Target, a 3-hydroxyacyl-ACP dehydratase from Bacteroidota: MEYEFIVEINPDDTLFQGHFPGRPVLPGVCTIQIVKECICSVLGKDLHFMNISQCKFIGMVDPQIDNRLTITFSYKNDEEQKTMVNASVSNADRVVSKIKAALV

Starting antibody Fv: VH: QVQLVQSGAEVKKPGASVKVSCKASGYTSTLSYMTWVRQAPGQGLEWMGWIAYYNGNTNYAQRLQGRVTMTTDTSTSTAYMELRSLRSDDTAVYYCARHSLIYGKGGGLQDHPWGQGTLVTVSS VL: DIQMTQSPSSLSASVGDRVTITCRASQSIRTSLNWYQQKPGKAPKLLISAADILDSGVPSRFSGSGSGTDFTLTISSLQPDDFATYYCQQYYGSPWTFGQGTKLEIK

Folding the sequences together gives this model.
């Protein structure tokens, strides 16, 4: 089953500030954190990355230009404890990140 | 479904302080703020400030700067708002309300619950 | 501060009517706008976030639109349960100001 979330980025939010003074660009680490938070919200659990098997940053995200991201993901639960996730992050124009990971 | 449960009503004298608690049930995303909003009798809504879960930073309404403190205790999933040097015009219902940066689409998860409100009455 | 001005301040409408409430920001807030419904004695309830995203469990007769400075909440077919006061709120910049409210009365 595929899930879709909208994440709204405020360029003045302190989480997203300071990477480039005067022109904030969303760091790739923040994108990974956003995907994790979406998954945790769906599962109602506080999960953590065990590993990230693929992480591609295909485009830059400038919140001053486009402050909405669409997160789409699917997951499978390993019967023993792992959640295997395949996620894409898009803005209005294109996919900007792809992530494959295991969470526990 | 996340629920926010606030502490009970309080009656205070001018000059005193009040500390309202707001306990969350369920998962709390770190990409969110706890906001505090008050409503005086018969009036509209007034934003008081927020505390960011992901770093503990605060932002307060300028009118309340110096009189308000917002904190979180993640071990108990509880947020607090303390208002000091109370005046009679601080009489209001005080709400905690969560603001999430993450929105589900097509009937997905939304995580913007409000507490039930806490009446604080300041009278001499 | 960013001022939020709602229009109208109050209105009366009949069950089945289409109702439109507007909210104007004193400067661009992009899409950083929430709509709330509040009934007497109750906490506000989020209806719409980010200008046009319907909150979970909110009936599909509610919709939001707009960006920049002009925003609209629409109720496509008014129901008796929709008697309430409606507020917009911007969260683009501190302070996160509310509109003054629109009281909707059912005829």
């Amino acid at each position: 089953m595929e899930y879709e979330f909208i994440v709204e980025i405020n360029p003045d939010d302190t989480l997203f500030q300071g990477h480039f003074p005067g022109r904030p660009v969303l760091p790739g680490v923040c994108t990974i954190q956003i995907v994790k938070e979406c998954i945790c919200s769906v599962l109602g659990k506080d999960l953590h990355f065990m590993n990230i098997s693929q992480c591609k940053f295909i485009g830059m995200v400038d919140p001053q230009i486009d402050n909405r991201l669409t997160i789409t993901f699917s997951y499978k639960n390993d019967e023993e404890q792992k959640t295997m996730v395949n996620a894409s992050v898009s803005n209005a124009d294109r996919v900007v990140s792809k992530i494959k990971a295991a969470l526990v | 479904q996340v629920q926010l449960v606030q502490s009970g009503a309080e009656v205070k004298k001018p000059g005193a302080s009040v500390k309202v608690s707001c306990k969350a049930s369920g998962y709390t995303s770190t990409l969110s703020y706890m906001t505090w909003v008050r409503q005086a009798p018969g009036q509209g809504l007034e934003w008081m400030g927020w505390i960011a879960y992901y770093n503990g930073n605060t932002n307060y309404a300028q009118r309340l700067q110096g009189r308000v403190t917002m904190t979180t205790d993640t071990s108990t999933s509880t947020a607090y708002m303390e208002l000091r040097s109370l005046r009679s015009d601080d009489t209001a219902v005080y709400y905690c309300a969560r603001h999430s940066l993450i929105y589900g689409k097509g009937g997905g998860l939304q995580d913007h619950p409000w507490g039930q409100g806490t009446l604080v009455t300041v009278s001499s | 501060d960013i001022q939020m001005t709602q229009s109208p301040s109050s209105l009366s409408a009949s069950v089945g009517d289409r109702v439109t409430i507007t909210c104007r920001a004193s400067q661009s807030i992009r899409t950083s706008l929430n709509w709330y419904q509040q009934k007497p004695g109750k906490a506000p309830k989020l209806l719409i976030s980010a200008a046009d995203i319907l909150d979970s469990g909110v009936p599909s007769r509610f919709s939001g639109s707009g960006s920049g400075t002009d925003f609209t909440l629409t109720i496509s077919s008014l129901q008796p349960d929709d008697f309430a006061t409606y507020y917009c709120q911007q969260y683009y910049g501190s302070p996160w100001t509310f509109g003054q409210g629109t009281k909707l009365e059912i005829k």

Binder residues carry H: or L: for the heavy or light chain, target residues have no prefix, and numbering is sequential along each chain. At the start, CDR-H3 pairs backbone to backbone with the target strand running through E4, I6 and E8. CDR-H1 lies against the helix bearing E37 and C40, CDR-H2 meets D13 to L15, and the light chain reaches E8, N10 and R68. All structures and changes in binding described here are computed, and none has been checked by experiment.

Problem: In the opening round, what does H:Y103L/H:G104R/L:S32N do to the starting design?

Solution: Predicted affinity stays about the same. H:L103 keeps the backbone bond to I6 but loses the tyrosine's packing there and its hydrogen bond to E8. L:N32 and the neighbouring L:T31 also stop bonding to E8, while H:R104 adds packing against Y3 and F5. Gains and losses may cancel, and the starting design stays.

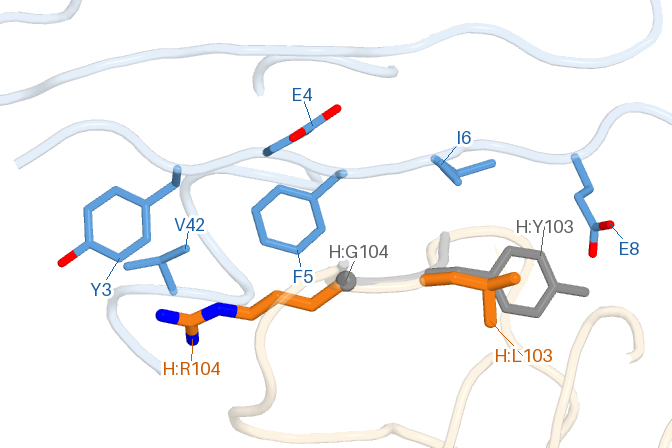
H:Y103L/H:G104R near Y3, F5, I6 and E8, with old side chains in gray, new ones in orange and target residues in blue. Only one of the repeated predictions is pictured each time, with dashes for its possible hydrogen bonds; the text goes by what most predictions agree on, which may be fewer bonds.

Problem: How does the starting design respond to H:T30R/H:Y103H?

Solution: Predicted affinity increases, making this the best design so far. H:R30 keeps the backbone bond to E37 but loses the threonine's side-chain bond. H:H103 no longer packs on E8, yet still hydrogen-bonds to it and holds I6 as before. Histidine can donate a bond to a carboxylate much as tyrosine does, but these contacts do not explain the gain.

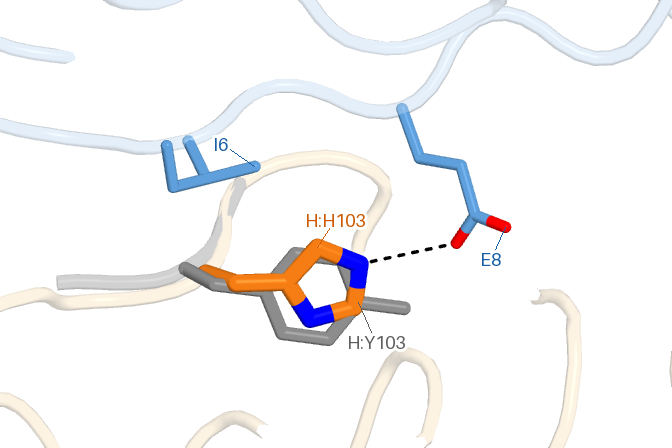
H:Y103H beside I6 and E8.

Problem: What follows from H:I102L/H:K105R/H:G106Y, all in CDR-H3?

Solution: The predicted affinity increases, and all three mutations are carried forward. H:L102 gives up V7 but still rests on F5, E37 and C38. H:R105 keeps its backbone bond to E4 and adds packing on I6, though it nears the like-charged R68. H:Y106 packs on E4, where glycine had no steady contact. Fuller coverage of the strand may help, but no mutation can be credited alone.

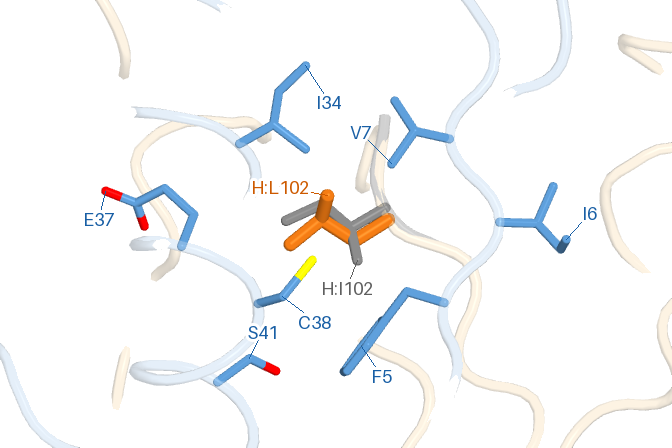
H:I102L among F5, V7, E37 and C38.

Problem: What is the effect of L:Y91K in CDR-L3?

Solution: Predicted affinity decreases, so the lysine is dropped. The tyrosine both packed on E8 and hydrogen-bonded to it, whereas lysine retains only the backbone bond to N10. L:A50 also loses its bond to R68. A positive charge might seem ideal near a glutamate, but no salt bridge forms, and the ring's shape and hydroxyl probably fit better.

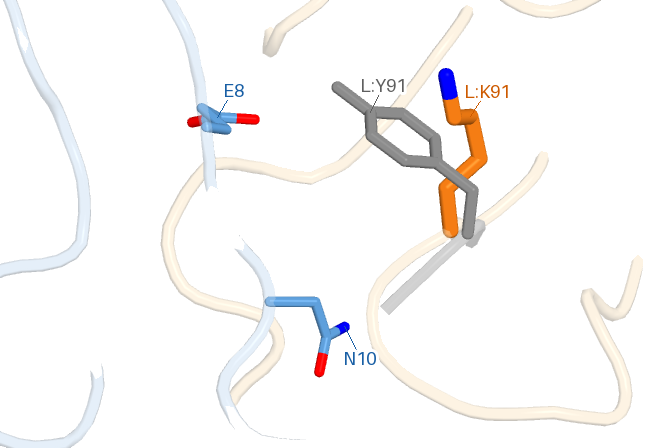
L:Y91K near E8 and N10.

Problem: How does H:Y27F/H:L31I/H:R105V compare with the best design so far?

Solution: It decreases predicted affinity and is set aside. H:F27 still packs around C40, K45 and D46 but has no hydroxyl for E37. H:I31 loses L15, and H:V105 scarcely reaches E4, giving up the backbone bond and the packing on E4 and I6. New bonds to D12 elsewhere apparently fail to repay these losses.

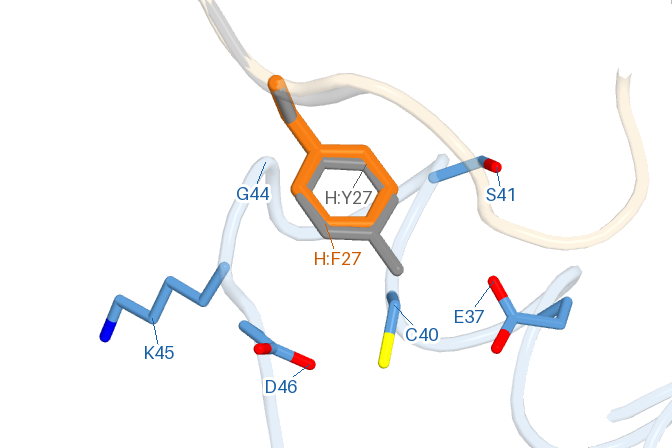
H:Y27F beside E37, C40, K45 and D46.

Problem: Where does L:I53P/L:Y92S take the design?

Solution: Predicted affinity decreases, and neither mutation is kept. In CDR-L2, L:I53 packed on I6, while in CDR-L3, L:Y92 covered N10 and P11. Proline and serine only graze the target. Both probably lack the reach to cover these surfaces, although their separate costs are unknown.

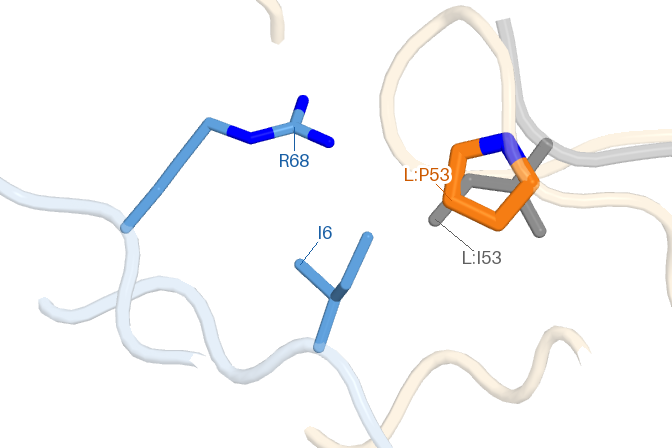
L:I53P near I6 and R68.

Problem: What happens with H:R30H/H:R105K/L:D52Y?

Solution: A large decrease in predicted affinity rules this set out. H:H30 trades the salt bridge that arginine makes with D46 in the best design so far for more contact with E37. L:Y52 cannot replace the aspartate's salt bridge to R68, and H:K105 loses the backbone bond to E4 and the packing on E4 and I6. The lost charge pairs are plausible causes. Lysine at H:105 made that backbone bond in the starting design, so its behaviour seems to depend on context.

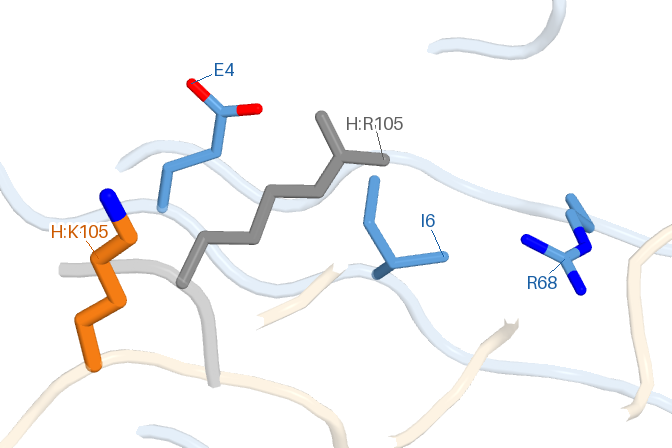
H:R105K near E4, I6 and R68.

Problem: What does L:S32R do in CDR-L1?

Solution: Predicted affinity decreases, so serine stays. Arginine replaces the serine's hydrogen bond to N10 with packing there and a bond to the backbone of I9. Next door, L:T31 loses its bonds to E8 and R68. The long side chain may disturb a polar network that a smaller one leaves room for.

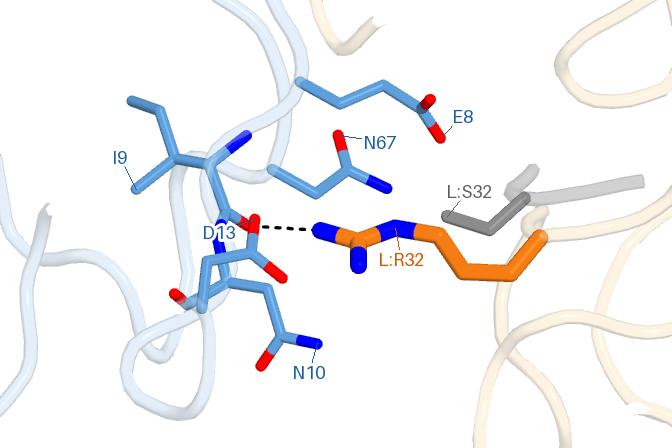
L:S32R among E8, I9 and N10.

Problem: How does the complex respond to H:Y27L/H:H103M/L:A50K?

Solution: Predicted affinity decreases sharply, and the mutations are discarded. H:L27 merely brushes G44, losing the tyrosine's broad packing and its bond to E37. H:M103 keeps only the backbone bond to I6. L:K50 gains a salt bridge to E8 but loses the backbone bond to R68. The binder also shifts, pulling H:L102 off F5 and C38. The new charge pair seems poor compensation for so much lost fit.

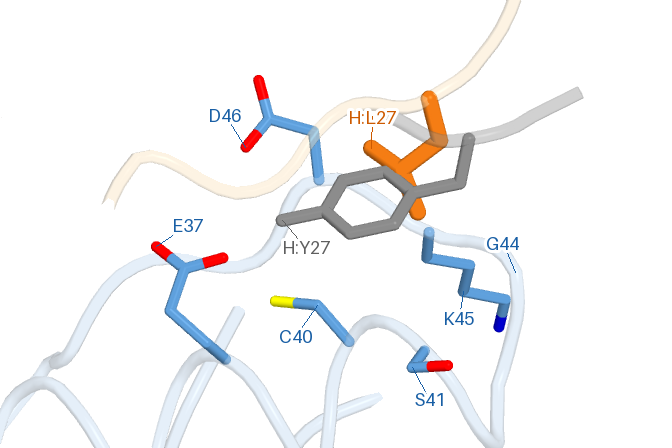
H:Y27L beside E37, C40, G44 and D46.

Problem: What about H:Y27Q on its own?

Solution: Here predicted affinity decreases steeply, and tyrosine is retained. Glutamine packs on G44 and bonds to its backbone, but abandons E37, C40, K45 and D46. Because this mutation stands alone, it shows that the position matters. A broad aromatic ring probably spans the helix end and adjoining loop in a way that a slim, flexible side chain cannot.

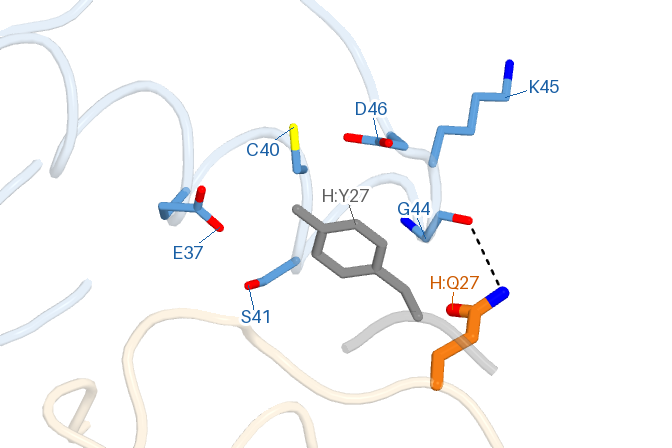
H:Y27Q near E37, C40, G44 and K45.

Problem: What comes of H:R30L/H:Y54R/H:L101F?

Solution: Predicted affinity hardly moves, and the best design so far stands. H:L30 exchanges the D46 salt bridge for packing on F16 and Q33, and H:R54 rests on L15 as tyrosine did. H:F101 packs on E8 and N10 and bonds to the backbone of E8, where leucine made only glancing contact. However, the binder shifts and H:Y27 loses E37, C40 and G44, which may offset the gains.

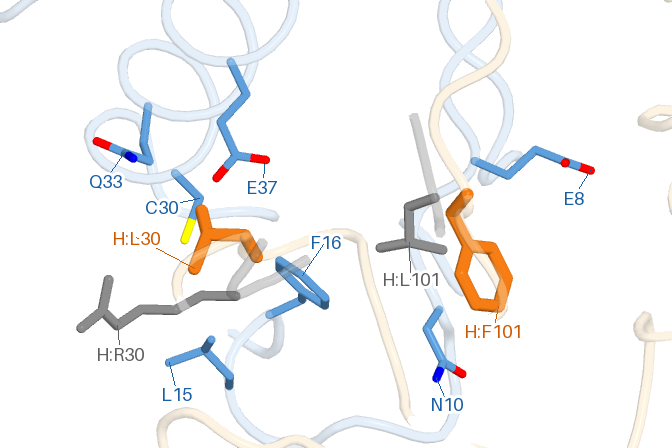
H:R30L/H:L101F near E8, N10, F16 and Q33, with the old binder laid onto the new pose.

Problem: How does L:G93I in CDR-L3 fare?

Solution: Predicted affinity increases, and this becomes the best design so far. Glycine only skimmed D12, while isoleucine packs on P11, whose ring offers a nonpolar surface. H:Y33, H:W50 and H:L101 also gain contacts with D12 or D13, though H:R30 loses its backbone bond to E37. The benefit may come from a closer fit along this whole target loop.

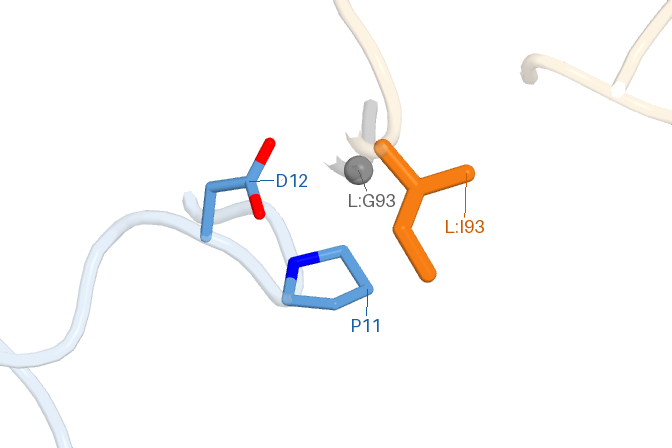
L:G93I beside P11 and D12.

Problem: What does H:N55Y/L:Y92L/L:W96K change?

Solution: The set decreases predicted affinity and is not kept. H:N55 hydrogen-bonded to T14 and L:W96 to D12, but neither replacement holds a steady contact. L:L92 makes a backbone bond to N10 in place of the tyrosine's packing on N10 and P11. H:Y33 and H:W50 also let go of D12, suggesting a general loosening around this loop.

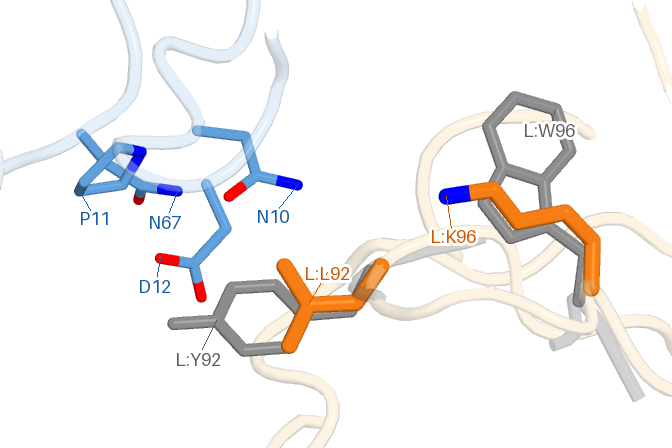
L:Y92L/L:W96K near N10, P11 and D12.

Problem: What is the result of H:Y27W/H:R30K/H:G104A?

Solution: An increase in predicted affinity carries all three forward. H:W27 still covers C40, S41, G44 and K45, and hydrogen-bonds to D46 instead of E37. H:K30 has little contact, like the arginine just before it. H:A104 adds a methyl group against F5, which glycine hardly reached. Either the larger ring or the added nonpolar packing could be responsible.

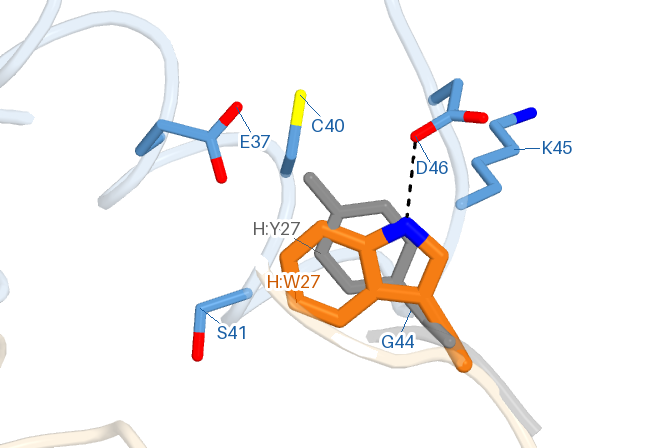
H:Y27W among C40, S41, G44, K45 and D46.

Problem: What difference does H:Y106K make?

Solution: Very little, as predicted affinity is essentially unchanged, and tyrosine stays. Both residues pack on E4 and bond to it backbone to backbone, and lysine forms no salt bridge. The interaction seems largely indifferent to which of these side chains is present.

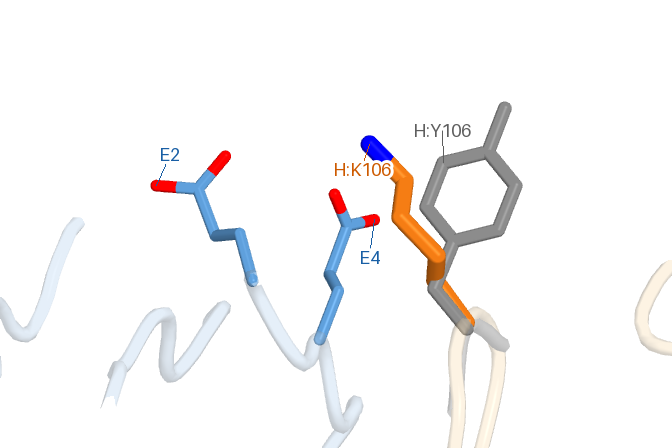
H:Y106K near E2 and E4.

Problem: How does H:W27Y/H:Y106I/L:I93T turn out?

Solution: Predicted affinity holds level, so nothing is adopted. H:Y27 regains its bond to E37 and covers much the same patch as tryptophan. H:I106 preserves the contacts with E4, while L:T93 loses the packing on P11. Unless opposing effects cancel, either ring serves at H:27 and the P11 contact is not essential.

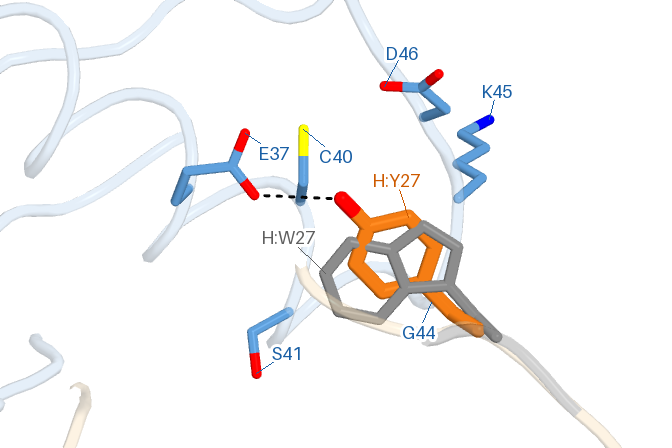
H:W27Y beside E37, C40, K45 and D46.

The best design overall comes from round 14. It carries H:Y27W/H:T30K/H:I102L/H:Y103H/H:G104A/H:K105R/H:G106Y/L:G93I, has a confidently modelled interface, and shows a large increase in predicted affinity over the start.

Final design: VH: QVQLVQSGAEVKKPGASVKVSCKASGWTSKLSYMTWVRQAPGQGLEWMGWIAYYNGNTNYAQRLQGRVTMTTDTSTSTAYMELRSLRSDDTAVYYCARHSLLHARYGGLQDHPWGQGTLVTVSS VL: DIQMTQSPSSLSASVGDRVTITCRASQSIRTSLNWYQQKPGKAPKLLISAADILDSGVPSRFSGSGSGTDFTLTISSLQPDDFATYYCQQYYISPWTFGQGTKLEIK

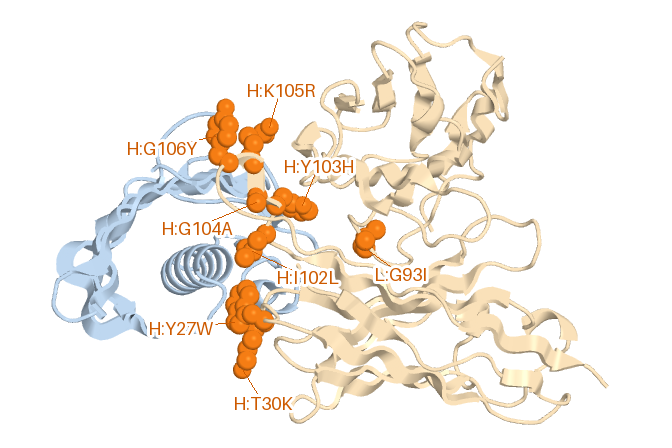
The whole final complex, with the target in pale blue, the binder in pale orange and side chains that differ from the start as orange spheres.

For this target, the predictions favor a large aromatic residue at H:27, tyrosine or tryptophan, spread over C40 to D46. They favor a CDR-H3 that pairs its backbone with E4 and I6, with nonpolar side chains at H:102 and H:104 against F5 and a hydrogen-bonding ring at H:103 facing E8. Arginine at H:105 belongs to the favored set, while H:106 accepts varied side chains.

On the light chain, they favor tyrosine at L:91 against E8, serine at L:32 and a side chain such as isoleucine at L:93 near P11. Evidence from combined mutations also supports keeping L:D52 paired with R68, L:I53 on I6, L:Y92 over N10 and P11, and the hydrogen bonds from H:N55 to T14 and L:W96 to D12.

The predictions disfavor losing the ring at H:27 and placing long cations at L:32 or L:91. Although the site is acidic, adding positive charge brings no dependable predicted gain, especially where it displaces existing packing and hydrogen bonds.